# Stepwise mutation of a minibinder against a bacterial DUF4062 domain-containing protein

The target is a bacterial DUF4062 domain-containing protein.

Target sequence: MNINMHTSHPSAFISSTFMDLKQERKAVAQILRENGLNVNALDVKPASSQTSRREIVNGIKESDFVILIIGNRYGSILPQVTGSSTLSITRWEYKKAVQLNKSILVYYKENPGNEPADTGDSPDPDDAFKQEQLKQFKRQLDENHTPKYFSNPDELAREIHAALIPVYRDGLKLLLSRQRRRKIRY

Starting binder sequence: MTVADMAELVEIALKAIADPEKIEEFRRQYREIMSSNLSDEEKVKKLLDLLFAMVDVILEEEREEAEEQ

All structures and effects described here are computed predictions, not experimental measurements.

## 1. E8R+V55L

Introduced into the starting sequence, E8R+V55L produces a large loss in predicted binding. Binder E8, in helix 1, originally forms a salt bridge with target R169, while V55, in helix 3, rests against target M5 and S8. The mutant cannot be placed reliably on the target, so its contacts are unknown. Repulsion between the new arginine and target R169 is a plausible cause, although this step alone cannot separate the mutations. The starting sequence remains the parent.

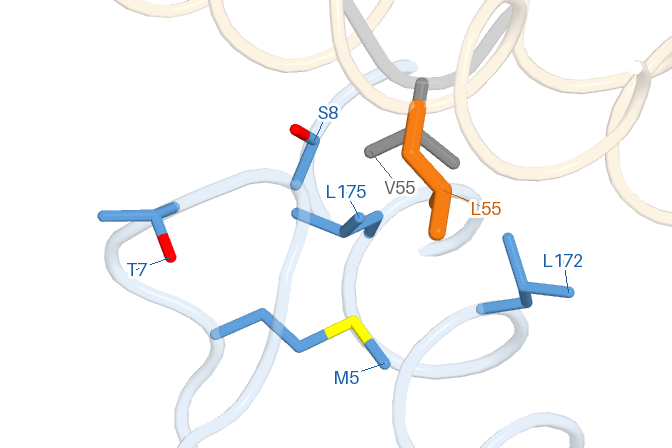
Close-up of V55L, with the old side chain in gray, the new one in orange, and target M5, T7, S8, L172 and L175 in blue. These views use one predicted model apiece and draw its polar contacts as dashes; the discussion ignores those that don't recur across predictions.

## 2. V55S+E62I

V55S+E62I appears to have little effect on predicted binding. Binder S55 keeps the contact with target S8 but loses M5. Further along helix 3, I62 gives up the glutamate's salt bridges to target R178 and R182 and lies against R178 and Q179 instead. Elsewhere, binder L59 gains target S8 and L175, and binder E61 hydrogen bonds to target Q179, while helix 1 loses some packing against target R169 and L176. These gains and losses may offset each other. Neither mutation is kept.

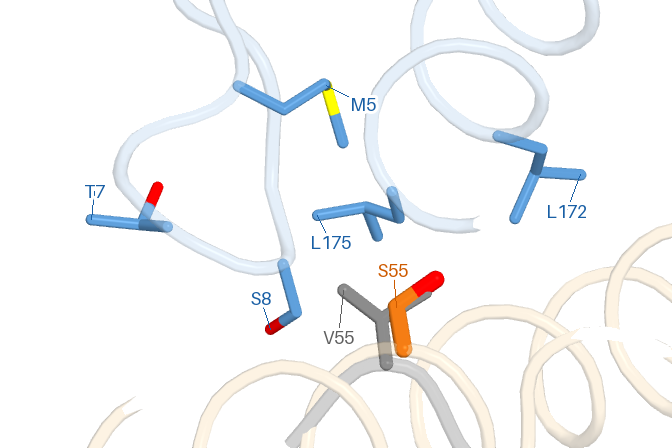
V55S shown with target M5, T7, S8, L172 and L175.

## 3. L59N

The mutation modeled here is L59N, and it appears to impair binding. Binder L59, in helix 3, packs against target T7, whereas asparagine only grazes target M5, T7, S8 and L175. A polar amide probably fills this partly nonpolar site less well than leucine, which is retained.

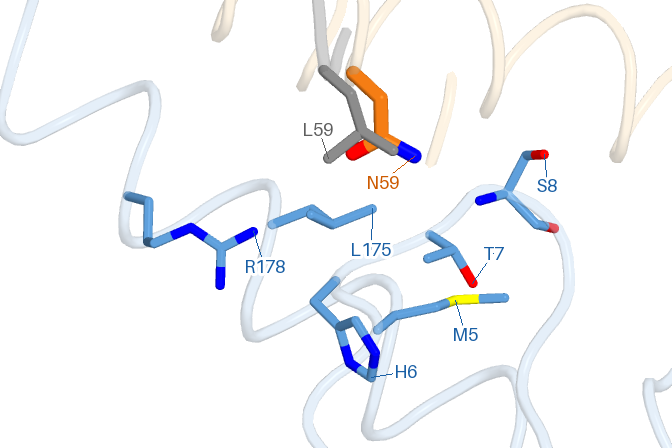
L59N shown with target M5, H6, T7, S8, L175 and R178.

## 4. L51F

With L51F, the complex is predicted to form much less readily. Binder L51, in helix 3, contacts target L172, and phenylalanine reaches Y168 as well. However, binder E8, L9 and I12 lose their packing against target R169, L172 and K173, respectively. The rigid ring seems to gain its contact at the expense of the seating of helix 1. The parent sequence is unchanged.

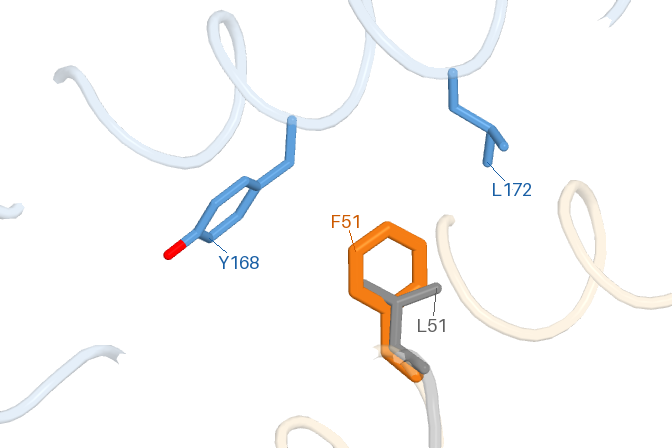
L51F beside target Y168 and L172.

## 5. A13D+A18M

Introduced into the parent sequence, A13D+A18M produces a large loss in computed binding. Binder A13, in helix 1, only brushes target L172, and A18, in the following loop, only brushes target Q179. After mutation, D13 presses against target L172 and M18 reaches target K183. Holding a carboxylate against a leucine is likely to carry a desolvation cost, but the share of each mutation is unresolved. Both are discarded.

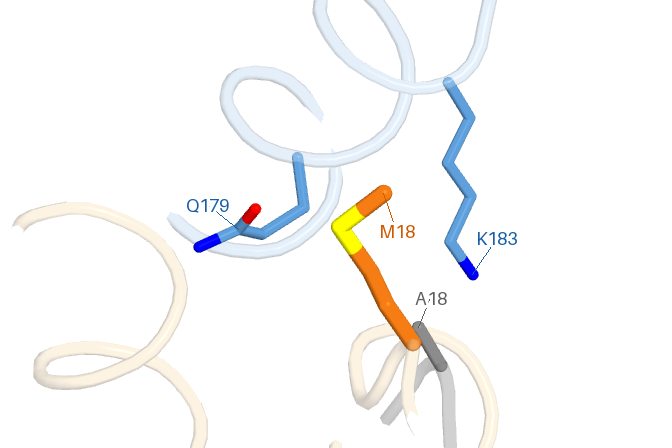
A18M shown with target Q179 and K183.

## 6. K15M

K15M appears to make little difference to predicted binding. At this helix 1 position, lysine and methionine both lie against target L176, although the mutant loses the contact between binder I12 and target K173. Lysine presumably meets the leucine through its aliphatic stem, a role that methionine can also fill. The parent sequence stays as it is.

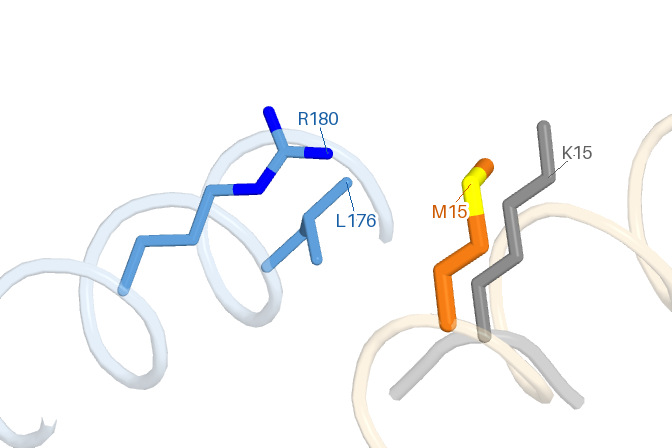
K15M shown with target L176 and R180.

## 7. A16S

What is modeled in this case is A16S, and it appears to leave binding essentially unaffected. Binder A16, in helix 1, touches target L176 and makes a backbone hydrogen bond to target Q179. Serine preserves the packing but not the hydrogen bond, suggesting that a small side chain suffices and that this bond contributes little. The mutation is not carried forward.

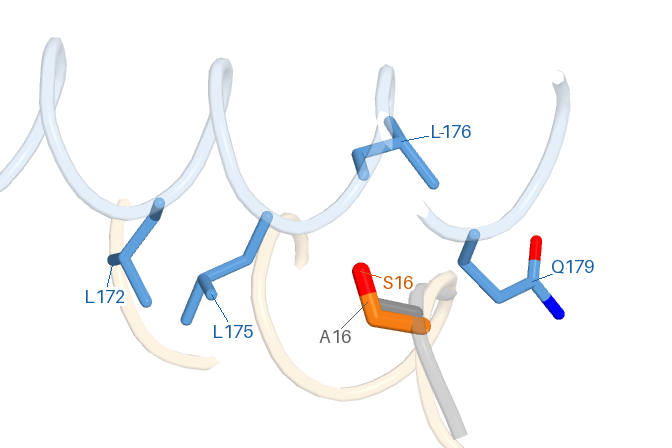
A16S shown with target L172, L175, L176 and Q179.

## 8. E8K+E62K

With E8K+E62K, the complex is expected to form far less readily. In the parent sequence, binder E8 pairs with target R169, and binder E62 with target R178 and R182. The mutant has no dependable bound arrangement. Both mutations put a positive charge where an acid faced arginine, so electrostatic repulsion is a reasonable inference, though neither can be singled out. Both glutamates are retained.

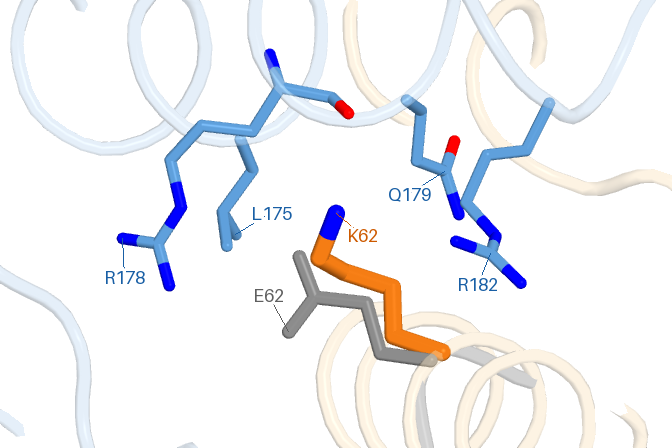
E62K shown with target L175, R178, Q179 and R182.

## 9. V55L

Introduced alone into the parent sequence, V55L produces a gain in predicted binding. Leucine keeps the valine's contacts with target M5 and S8 and extends to L172. Binder L51 also gains target Y168, while binder F52 loses target S8. The longer side chain may help by linking the target's N-terminal loop to its hydrophobic helix face. V55L is carried forward, and its result points to E8R as the source of the loss in step 1.

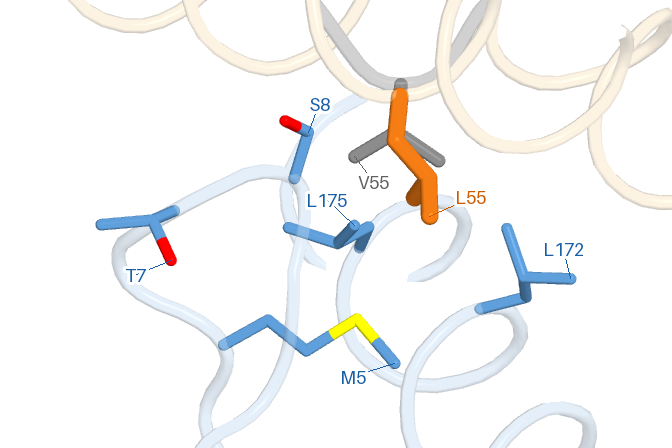
V55L shown with target M5, T7, S8, L172 and L175.

## 10. E65D

E65D appears to have no appreciable effect on computed binding. Binder E65, in helix 3, lies against target R182 and forms a salt bridge with it, and aspartate does the same. The flexible arginine can probably accommodate the shorter acid. The parent sequence keeps E65.

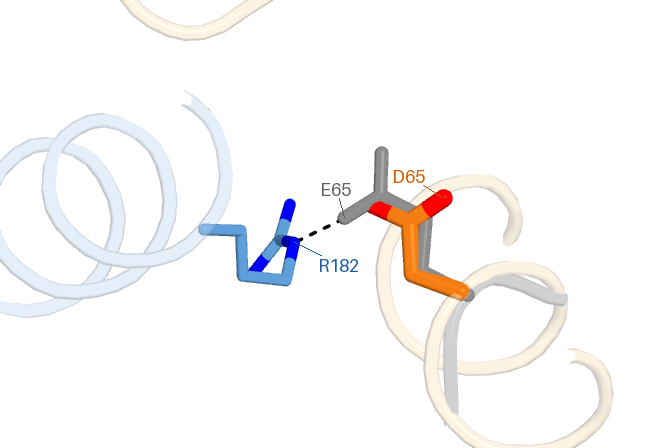
E65D beside target R182.

## 11. D5W

The mutation modeled in this step is D5W, and it appears to impair binding severely. Binder D5, in helix 1, sits against target I165, whereas the tryptophan variant cannot be positioned on the target with confidence. Although a nonpolar partner might seem to suit isoleucine, the indole may be too large for the space. No mutant contacts are available to confirm this, and D5 is retained.

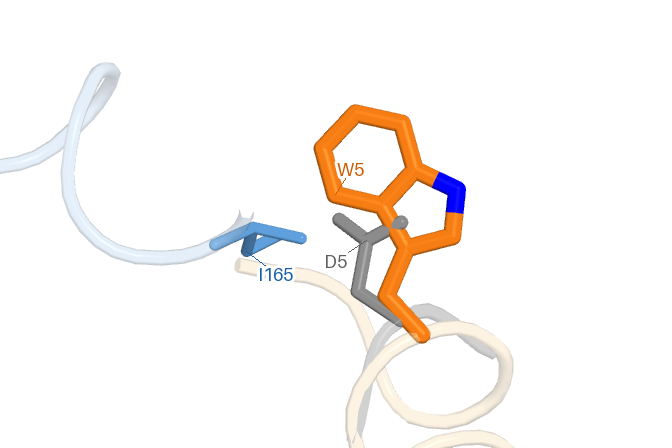
D5W beside target I165.

## 12. E25G

With E25G, the complex is predicted to form about as readily as before. Binder position 25 lies in helix 2, and neither glutamate nor glycine makes a persistent contact with the target. Glycine generally destabilizes helices, but no such cost is evident in the modeled binding. The mutation is not adopted.

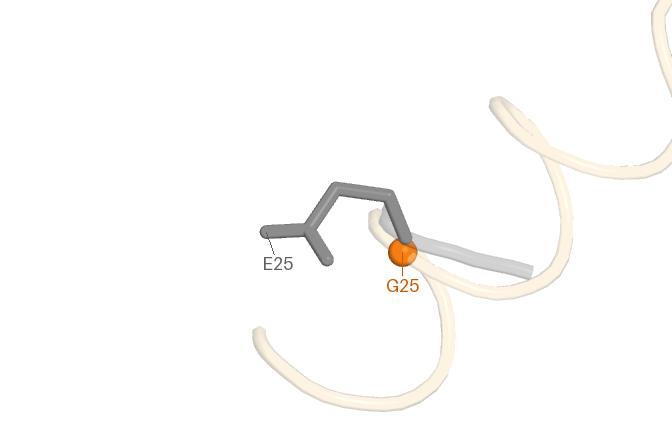
Close-up of E25G, with no target residue near enough to be drawn.

## 13. V57A

Introduced into the parent sequence, V57A produces a loss in predicted binding. Neither valine nor alanine at this helix 3 position steadily touches the target, yet binder L48 loses its packing against target Y168. Direct contacts at position 57 do not explain the result; valine may instead support the binder's own fold and so help position the helix. V57 is retained.

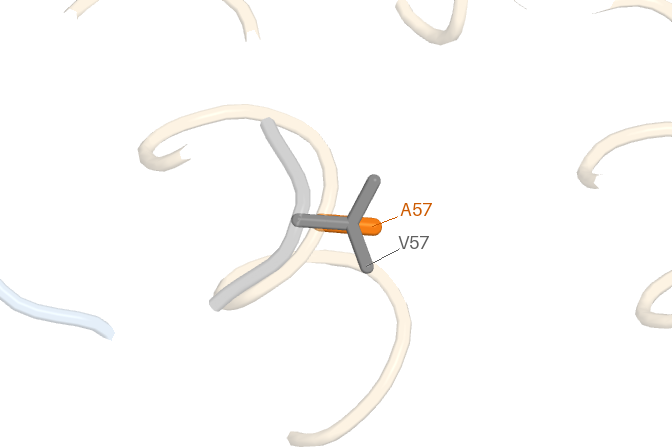
Close-up of V57A, with no target residue close enough to appear.

## 14. E8A+L9M

E8A+L9M appears to weaken predicted binding greatly. In the parent sequence, these helix 1 neighbors converge on target R169: E8 forms the salt bridge, and L9 nestles among target Y168, R169 and L172. No reliable complex emerges for the mutant. Removal of the charge, a poorer fit of the more flexible methionine, or both could be responsible. Neither mutation is kept.

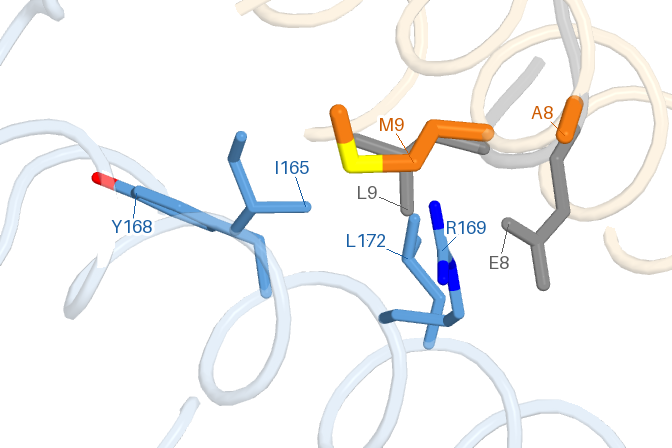
E8A+L9M shown with target I165, Y168, R169 and L172.

## 15. K15M+F52H

What is modeled here is K15M+F52H, and it appears to enhance binding. Binder M15 contacts target L176 as lysine does. In helix 3, H52 preserves the phenylalanine's contacts with target H9, G36 and Y168 and adds a hydrogen bond to Y168. Binder L55 and D56 gain packing against target Y168 and S8, respectively, while binder E8 loses its packing against target R169 but keeps the salt bridge.

Because K15M alone changes little in step 6, F52H is the likelier source of the gain, although that comparison involves an earlier parent. Histidine plausibly suits the site by offering a flat ring together with a polar partner for tyrosine. Both mutations are carried forward.

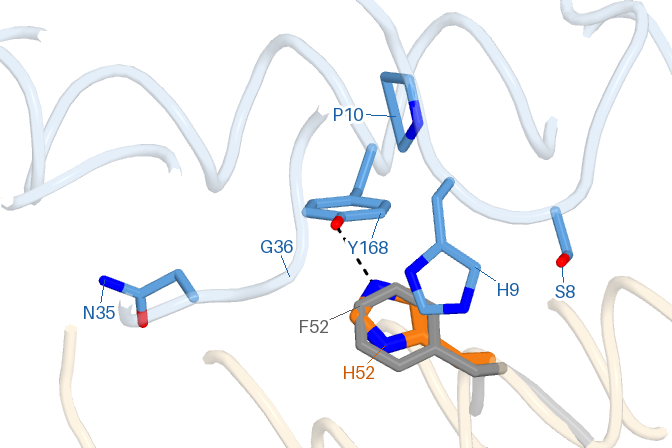
F52H shown with target S8, H9, P10, N35, G36 and Y168.

## 16. M1R

With M1R, the complex is expected to form about as readily as with the parent sequence. Binder M1, in the N-terminal loop, rests on target H161 and I165. Arginine maintains this packing and adds hydrogen bonds to target N35 and H161. These bonds bring no evident benefit, perhaps because water competes for them at a mobile chain end. M1 is retained.

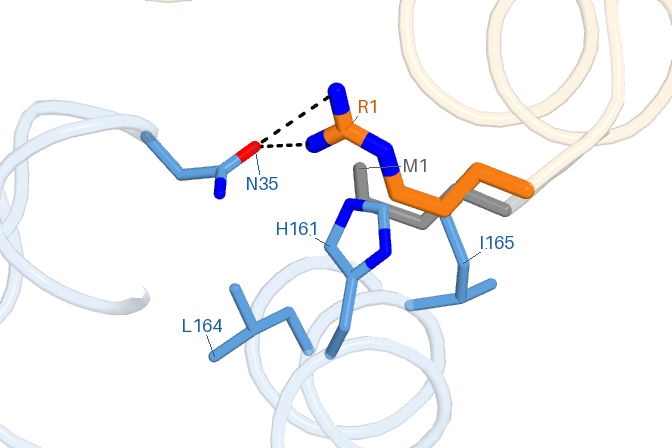
M1R shown with target N35, H161, L164 and I165.

## 17. L55A

Introduced into the parent sequence, L55A produces essentially no net change in predicted binding. Binder L55 contacts target M5, S8, Y168 and L172, whereas alanine reaches only S8. Meanwhile, binder E8 and I12 gain packing against target R169 and K173, and binder M1 trades target H161 for N35. A small shift of the binder may compensate for the lost contacts, so the advantage of leucine in step 9 cannot be read as a simple need for bulk. The parent sequence keeps L55.

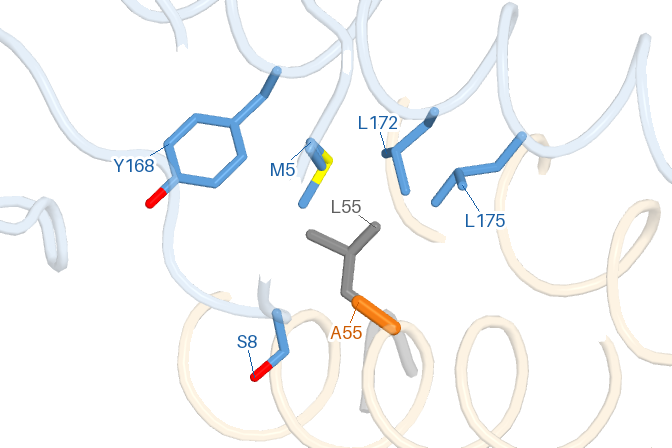
L55A shown with target M5, S8, Y168, L172 and L175.

## Final design and target preferences

The best design carries K15M+F52H+V55L. It is predicted to bind far better than the starting sequence, and its interface is modeled with confidence.

Final binder sequence: MTVADMAELVEIALMAIADPEKIEEFRRQYREIMSSNLSDEEKVKKLLDLLHAMLDVILEEEREEAEEQ

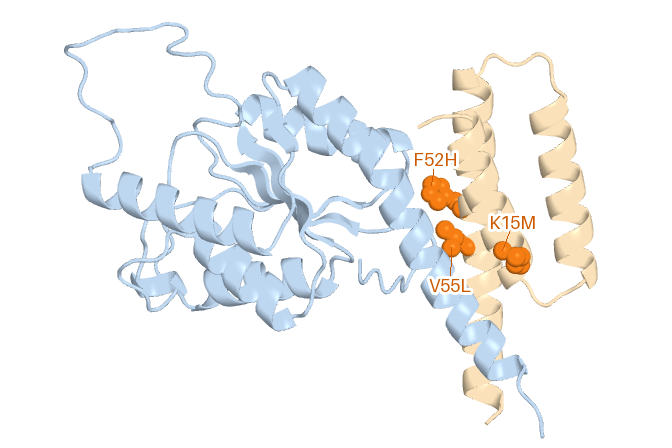
The final complex, with the target in pale blue, the binder in pale orange and the side chains changed by K15M+F52H+V55L as orange spheres.

The predictions favor a binder whose helices 1 and 3 cover target Y168, L172, L175 and L176 with aliphatic side chains. Binder L9, I12, L48, L51, L55, I58 and L59 supply most of this surface. Position 55 is comparatively tolerant: leucine improves on valine, yet alanine does about as well as leucine in the final background. Next to target L176, binder position 15 accepts lysine or methionine, and position 16 alanine or serine. At binder position 52, a ring that can also hydrogen bond to target Y168 appears preferable.

Around this nonpolar center, the predictions favor acids facing the target's arginines, most clearly binder E8 opposite target R169. Binder E62 and E65 pair with the target's R178 and R182 patch, where there is more latitude: aspartate serves at position 65, and isoleucine at 62 is tolerated alongside V55S.

The models argue against a positive charge at binder position 8, large aromatic residues at 5 and 51, asparagine at 59, and trimming V57 to alanine even though it lies outside the interface. On the weaker evidence of paired mutations, aspartate at 13 and lysine at 62 also warrant caution. Added contacts do not by themselves improve predicted binding, and each is best weighed against what the rest of the interface loses.